Side-chain substitutions in a helical minibinder against the uS3 KH domain

A tyrosine on a loop marks one edge of the site examined here, a stretch of nonpolar helix and strand bordered by lysines and arginines. The site belongs to the type-2 KH domain of small ribosomal subunit protein uS3 from Methanosarcina barkeri.

The target sequence was: MDEYFAEQLNRAGYGGMELNRTPMGTQIVIYSEKPGMVIGKAGKVIRKLTRDVAARYNLENPQIDAQEVK

The starting minibinder, 87 residues long, was: SPEKERRLDAAIARDLDNIIRLAFDNADEIIRRVAKGVKRLKKRNGKGKASPAQIDRTTDRVLDEVLAEFRKELSGLYAHDDAIDAQ

Here is the predicted structure of the unmutated complex.
């Protein structure tokens, strides 16, 4: 039952995220059916809010990447 | 401690996922607000026209307004952070 609703939410274009800690910093990968929504001008809100979380937790050198869900 | 580190990583991932999902869930409203702002710009200019540069600046202004609203909501989400170890 709940998995049905979870699958419906995944149709919104958001495919999840990954947090990778590396020696050079923190990589935040955002999966999207439309990566342009993250990279482009409309993604400014997403990117700025993501950096707010990074600052809250003092993450070093946050890098935001977008990947297509396949 | 290793337990506190695991809790911190989980909190970071949860906050990131929540914020990104919130922005995606509101994409249609964000687009509508930008369109409304551009329409208002064209009306103010008269003759219903706006240059690409004017549209771009208006778009940025609207997105900054939306960002400010999300930041207010975000501060409420952090109020119940499980990071009590600062006590």
């Amino acid at each position: 039952m709940d998995e049905y609703f979870a699958e419906q939410l995944n149709r919104a274009g958001y495919g999840g995220m990954e947090l990778n800690r590396t020696p050079m910093g923190t990589q935040i990968v955002i999966y999207s059916e439309k990566p342009g929504m993250v990279i482009g001008k409309a993604g400014k809100v997403i990117r700025k809010l993501t950096r707010d979380v990074a600052a809250r937790y003092n993450l070093e050198n946050p890098q935001i990447d977008a990947q297509e869900v396949k | 401690s290793p337990e506190k580190e695991r809790r911190l990583d989980a909190a970071i991932a949860r906050d990131l996922d929540n914020i990104i999902r919130l922005a995606f869930d509101n994409a249609d409203e964000i687009i509508r607000r930008v369109a409304k702002g551009v329409k208002r710009l064209k009306k103010r200019n008269g003759k219903g026209k706006a240059s690409p540069a004017q549209i771009d600046r208006t778009t940025d202004r609207v997105l900054d307004e939306v960002l400010a609203e999300f930041r207010k909501e975000l501060s409420g989400l952090y109020a119940h952070d499980d990071a009590i170890d600062a006590q």

All structures and binding outcomes described here were computed, not measured. The binder's first helix lay across the target's strands and Tyr14, while its second followed the target helix bearing Val45 and Leu49. Each round altered the working design, meaning the best sequence so far, and was judged against it. All substitutions were in the binder.

Round 1 made I20V/R21V in the first helix, where Ile20 lay against target Tyr14, Met17, Ile30 and Ile46, and Arg21 against Tyr14. Introducing the pair brought a large decline in predicted binding, and it was dropped. No reliable pose emerged. Valine may have been too short to fill the nonpolar hollow, and two adjacent valines may have weakened the helix.

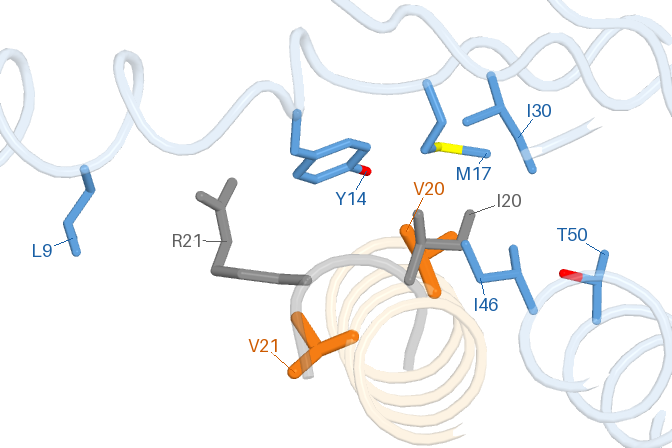
I20V/R21V laid onto the earlier pose near target Tyr14, Met17, Ile30 and Ile46, with old side chains gray, new ones orange and target residues blue. The close-ups each come from a single predicted structure, whose polar contacts are dashed; a bond that most other predictions lack is treated as absent in the text.

Round 2 placed L74V/Y78R in the second helix. Leu74 grazed target Leu49, and Tyr78 leaned on target Arg56, with a backbone hydrogen bond between them. As for predicted binding, the pair made little difference and was not kept. Val74 had no steady partner, while Arg78 stayed against Arg56 despite their like charges, perhaps because its long stem replaced some of the ring's packing.

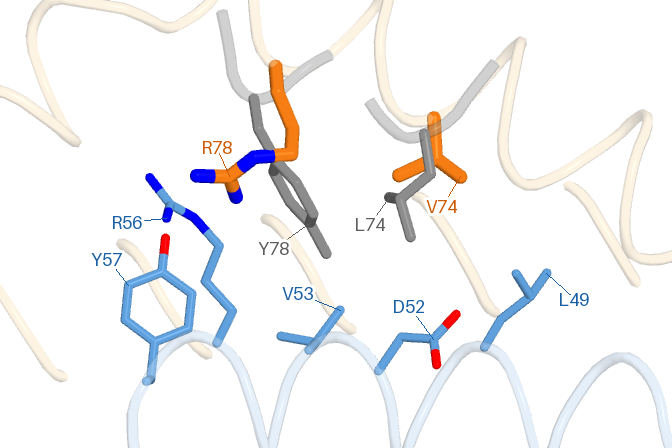
L74V/Y78R with target Leu49, Val53, Arg56 and Tyr57.

Round 3 tested D15L/D85V. Asp15, in the first helix, touched target Val53 and Tyr57 and hydrogen-bonded to the latter; Asp85, near the binder's end, had no steady contact. After these substitutions, the binder was predicted to hold the target more tightly, and both were carried forward. Leu15 kept the same neighbours without the hydrogen bond, and Val85 remained free. Nearby, binder Ala13 gained target Leu19, while binder Leu8 left Tyr57. Leucine probably suited this nonpolar patch better than a carboxylate, which is costly to remove from water, although its effect was not isolated.

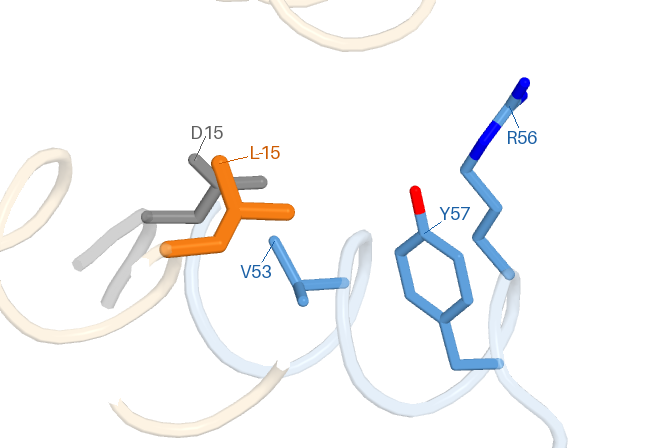
D15L with target Val53, Arg56 and Tyr57.

In round 4, R21L/D60P replaced the arginine beside target Tyr14 and a second-helix aspartate that formed salt bridges with target Lys41 and Lys44. The sequence containing them was predicted to bind far more loosely and was set aside. It could not be placed with confidence. Proline was the likelier cause, since it both removes the charge and interrupts a helix's backbone hydrogen bonding.

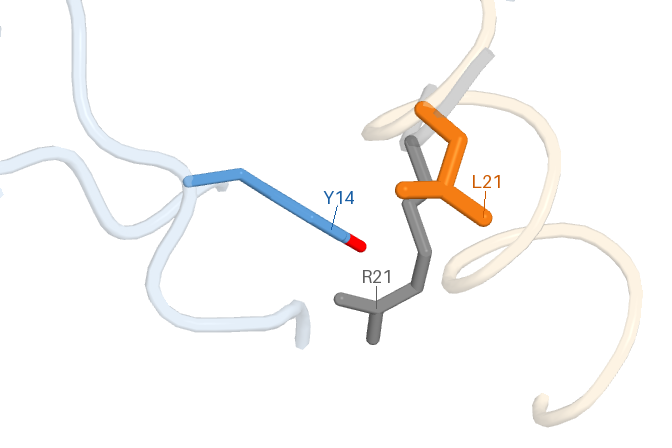
R21L laid onto the earlier pose beside target Tyr14.

Round 5 combined L63F/R71Y in the second helix, where Leu63 rested on target Lys41 and Lys44 and Arg71 paired with target Asp52. This variant had far weaker modelled binding than the working design, which stood. Phe63 met Lys41 and Ala42 of the target, and binder Thr59 lost Lys41. Tyr71 lay along target Lys48, Leu49 and Asp52, hydrogen-bonding to the charged pair. These contacts may not have repaid the lost salt bridge or the crowding from two rings.

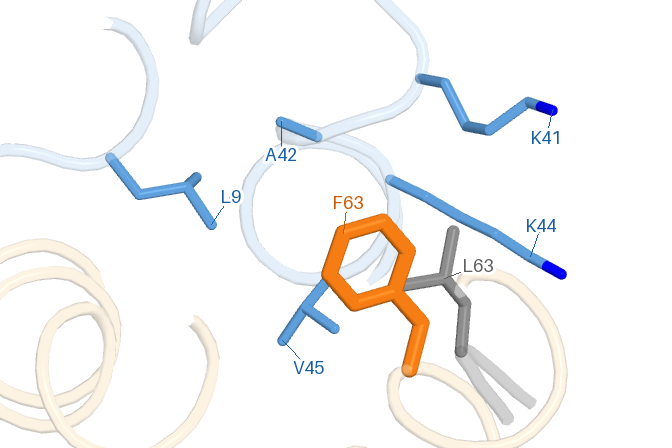
L63F with target Lys41, Ala42, Lys44 and Val45.

Round 6 applied I20H/L63Y to the isoleucine seated among target Tyr14, Met17, Ile30 and Ile46 and the leucine beside target Lys41 and Lys44. Introducing them produced a steep decline in predicted binding, and neither was retained. There was no trustworthy pose to inspect. A polar imidazole plausibly fitted the hollow poorly, but a ring at binder position 63 had also accompanied the previous loss.

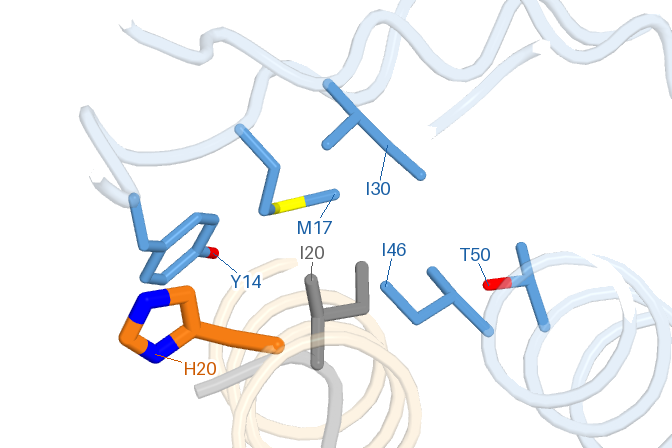
I20H laid onto the earlier pose among target Tyr14, Met17, Ile30 and Ile46.

Round 7 made I31D/V34A late in the first helix. Ile31 touched target Phe5, and Val34 had no consistent partner. This pair helped predicted binding and entered the working design. Asp31 only brushed target Lys41, whereas Ala34 settled against it. Binder Phe24 and Ile30 gained target Met37 and Ala42, respectively; binder Asp60 lost its bridge to Lys41, and Asp64 switched from target Lys44 to Lys48. The helices seemed to have reseated locally, though neither substitution could be credited alone.

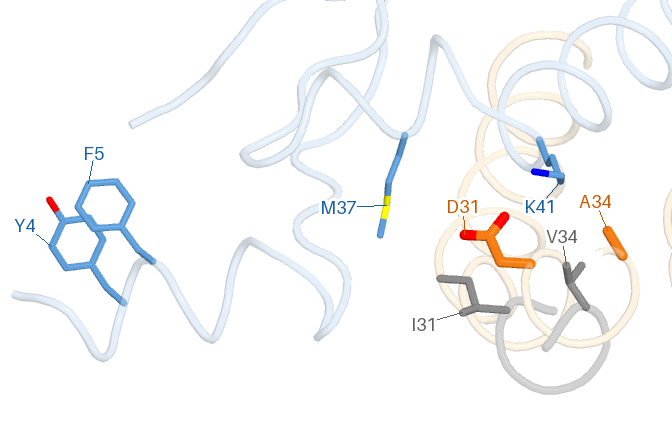
I31D/V34A with target Tyr4, Phe5, Met37 and Lys41.

Round 8 brought L67A/D81V to the second helix. Leu67 contacted target Val45, Lys48 and Leu49, while Asp81 scarcely reached target Tyr57. After the change, the binder was expected to hold on more tightly, and both substitutions were adopted. Ala67 retained only Leu49, Val81 rested on Tyr57, and binder Ala23 and Ile30 gained target Ala42 and Val45, respectively. Less bulk may have let the helices settle closer, and valine may have given the tyrosine a better nonpolar partner.

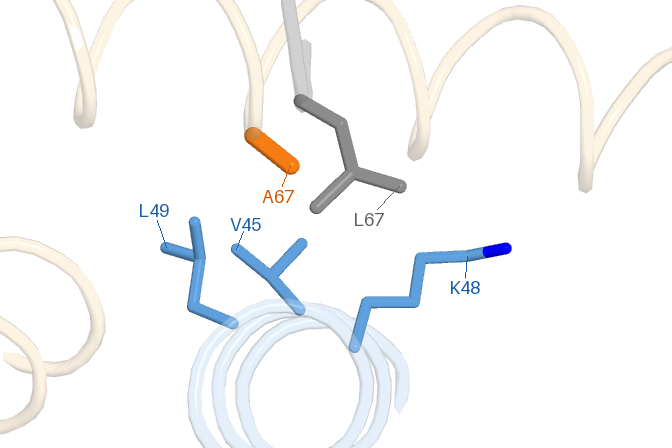
L67A with target Val45, Lys48 and Leu49.

Round 9 examined D9Q/D25E in the first helix. Asp9 formed a salt bridge with target Arg21, and Asp25 skimmed target Arg11. The resulting sequence bound with essentially unchanged predicted tightness and was not kept. Gln9 lay against target Leu19, and Glu25 just reached target Ala12. The salt bridge appeared dispensable, or was offset by the new packing.

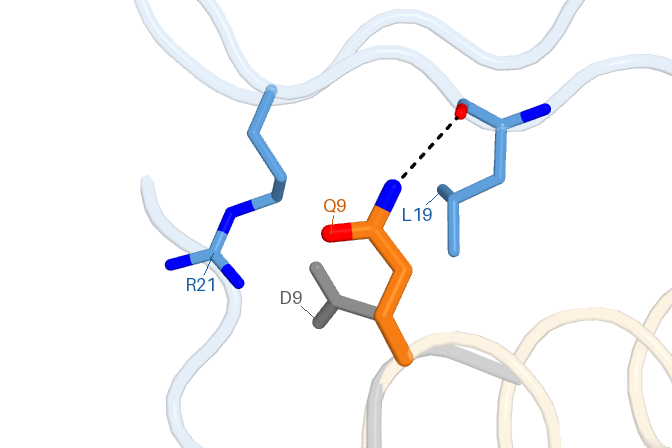
D9Q with target Leu19 and Arg21.

Round 10 made F24Q/V85F. Phe24, in the first helix, was surrounded by target Ala12, Gly13, Tyr14, Ile30, Ser32, Met37 and Ile46, and Val85 by now touched target Tyr57. The variant was predicted to bind less tightly than the working design and was discarded. Gln24 kept only Met37, while Phe85 stayed on Tyr57. The emptied pocket was the likelier cause, as a flexible amide cannot reproduce a broad nonpolar ring.

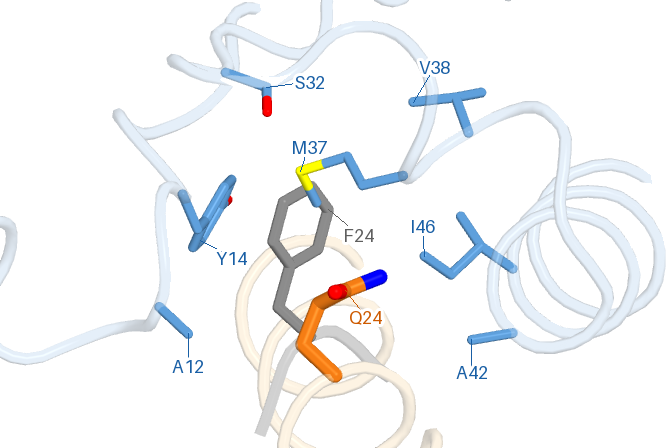
F24Q with target Ala12, Tyr14, Ser32, Met37 and Ile46.

In round 11, V66Y/F70A altered successive turns of the second helix. Both old residues touched target Val45, and Phe70 also covered target Leu49. Introducing the pair gave no clear shift in computed binding, so the working design stood. Tyr66 remained on Val45, and Ala70 hardly reached Leu49. Either the phenyl ring contributed little, or the tyrosine compensated for its removal.

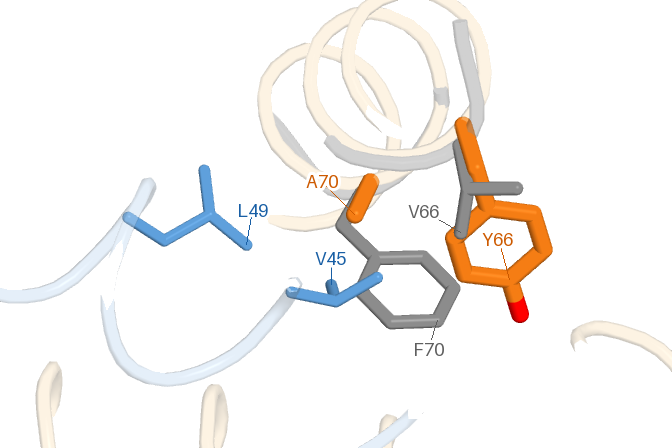
V66Y/F70A with target Val45 and Leu49.

Round 12 shortened two first-helix residues with D17A/I30V. Asp17 hydrogen-bonded to target Tyr14 and touched target Met17; binder Ile30 lay against target Lys41, Ala42 and Val45. This combination hurt predicted binding severely and was dropped. Ala17 made only glancing contacts, Val30 kept just Lys41, and binder Ile20 and Phe24 lost contacts with the target loop from Ala12 to Tyr14. A loosened hold on that loop, reduced packing on the target helix, or both could have been responsible.

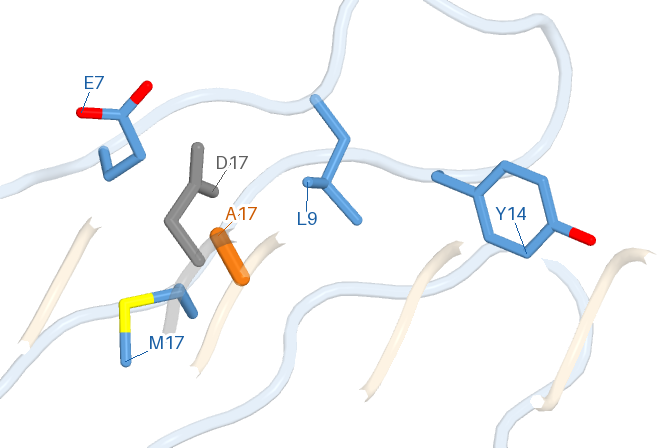
D17A with target Glu7, Leu9, Tyr14 and Met17.

Round 13 tested R21Y/R71Q. Binder Arg21 flanked target Tyr14, while Arg71 touched target Leu49 and bridged to Asp52. Afterwards the modelled hold was about as tight as before, and the pair was not adopted. Tyr21 met target Arg11 and Tyr14, and binder Asp17 gained a salt bridge to Arg11. Gln71 kept Leu49 and hydrogen-bonded to Asp52. Each replacement apparently preserved enough of its arginine's role.

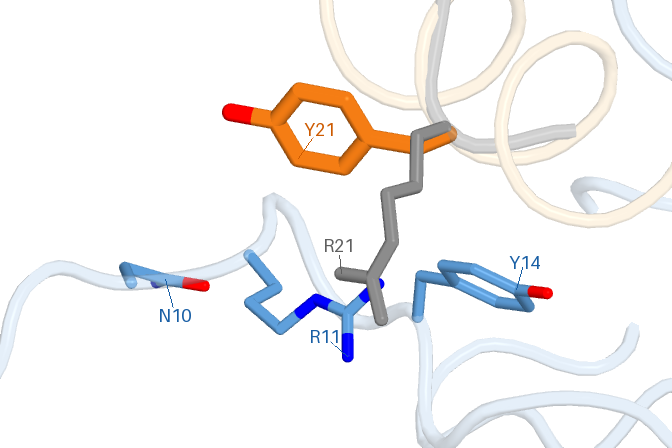
R21Y with target Asn10, Arg11 and Tyr14.

In round 14, A34V/V66I enlarged the residues facing target Lys41 and Val45, respectively. The sequence containing them showed much the same predicted affinity and was not retained. Both side chains kept their partners, suggesting room for a little more bulk but no reward for it.

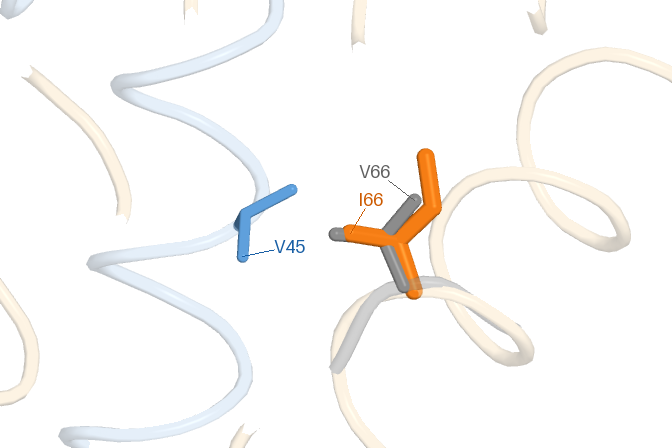
V66I with target Val45.

Round 15 made A67D/V81T in the second helix, where Ala67 sat on target Leu49 and Val81 on target Tyr57. This variant was computed to bind far less tightly than the working design and was rejected. The pose shifted: Asp67 had no steady contact, and binder Ile12, Ala23 and Phe24 lost target Leu19, Ala42 and Ile30, respectively. Thr81 still met Tyr57. A charge facing the nonpolar Leu49 probably displaced the binder.

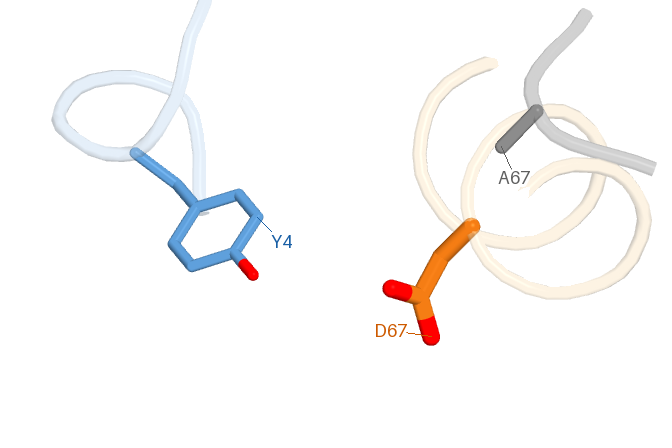
A67D with target Tyr4, the old binder laid onto the new pose.

Round 16 recombined two substitutions as A34V/V81T, at positions touching target Lys41 and Tyr57. Introducing them left predicted binding about level, and the working design stayed. Both contacts persisted. Because threonine was tolerated here, the preceding loss was most reasonably attributed to A67D.

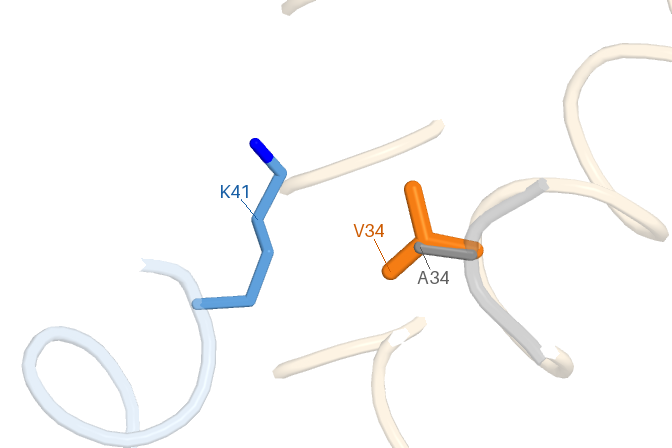
A34V with target Lys41.

Round 17 applied D17H/V66I to the aspartate beside target Tyr14 and Met17 and the valine on target Val45. This pair did not appreciably change expected binding and was left out. His17 preserved the hydrogen bond to Tyr14 and additionally reached target Phe5 and Glu7, while Ile66 stayed on Val45. Set beside the alanine variant, this suggested that engaging Tyr14 mattered more than a negative charge.

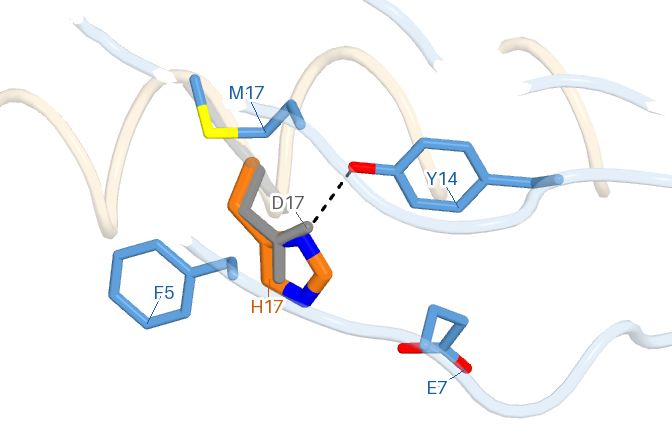
D17H with target Phe5, Glu7, Tyr14 and Met17.

Round 18 examined D9E/V66L, where Asp9 bridged to target Arg21 and Val66 touched target Val45. After these substitutions, the binder was predicted to hold on about as tightly, and neither was kept. Glu9 only grazed target Leu19 and Arg21, and Leu66 had no stable partner, implying that both original contacts were peripheral.

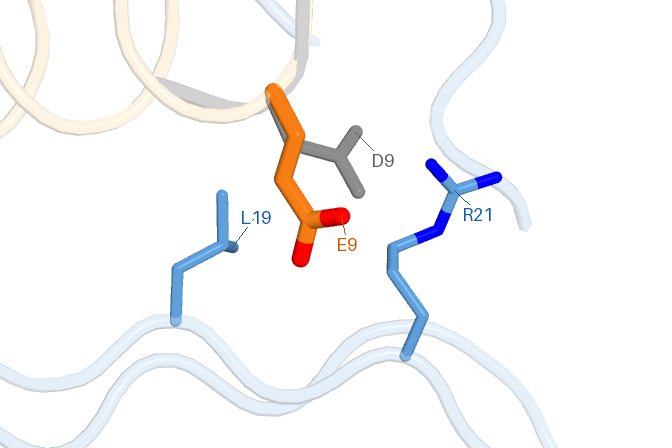
D9E with target Leu19 and Arg21.

Round 19 made I30Q/D82E. Binder Ile30 lay against target Lys41, Ala42 and Val45, while Asp82, in the second helix, bridged to target Arg56 and hydrogen-bonded to Tyr57. The sequence containing the pair was predicted to bind far more loosely and was discarded. Glu82 preserved both polar interactions, but Gln30 kept only Val45, and binder Ala23, Ala27 and Ala34 lost target Ala42, Met37 and Lys41, respectively. This pointed to binder position 30, as round 12 may also have done, though no variant isolated it.

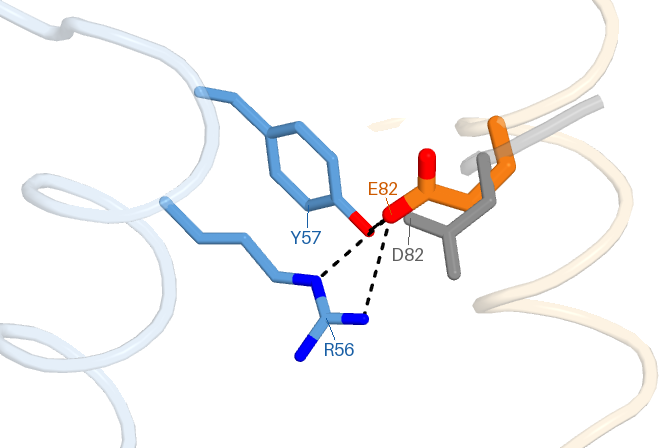
D82E with target Arg56 and Tyr57.

The best design overall was therefore that of round 8, carrying D15L/I31D/V34A/L67A/D81V/D85V. Its predicted binding was far better than that of the start, and its interface was modelled with confidence.

Its sequence was: SPEKERRLDAAIARLLDNIIRLAFDNADEIDRRAAKGVKRLKKRNGKGKASPAQIDRTTDRVLDEVAAEFRKELSGLYAHVDAIVAQ

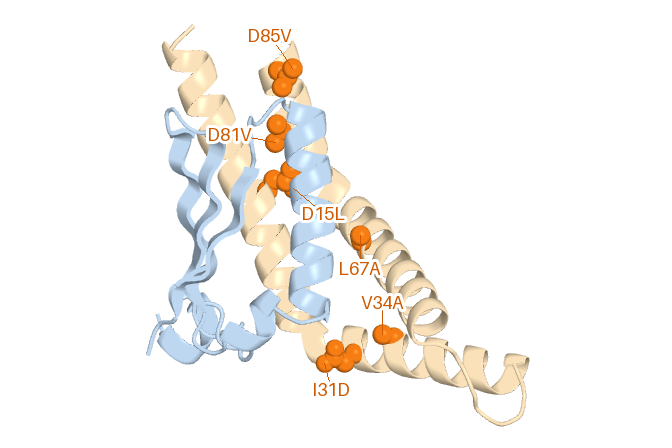
The final complex, with the target pale blue, the binder pale orange and side chains differing from the start as orange spheres.

Taken together, the predictions favored a continuous nonpolar face on the binder's first helix: leucine at position 15 against target Val53, isoleucine at 20 and phenylalanine at 24 between target Tyr14 and Ile46, and isoleucine at 30 against target Ala42 and Val45. Binder Ile12 and Leu16 extended this face but were never varied. Position 17 accepted aspartate or histidine, both hydrogen-bonded to Tyr14. On the second helix, the preferred design had a small nonpolar residue at 67 facing target Leu49 and an uncharged one at 81 beside target Tyr57, with acidic residues meeting target Lys44, Lys48 and Arg56.

Binder positions 9 and 66 were permissive, and 34 took alanine or valine. Since substitutions came in pairs, individual preferences remained inferences. Within that limit, the predictions argued against shorter or polar side chains at 20, 24 and 30, alanine at 17, aromatic rings at 63, a carboxylate at 67 and proline within the second helix.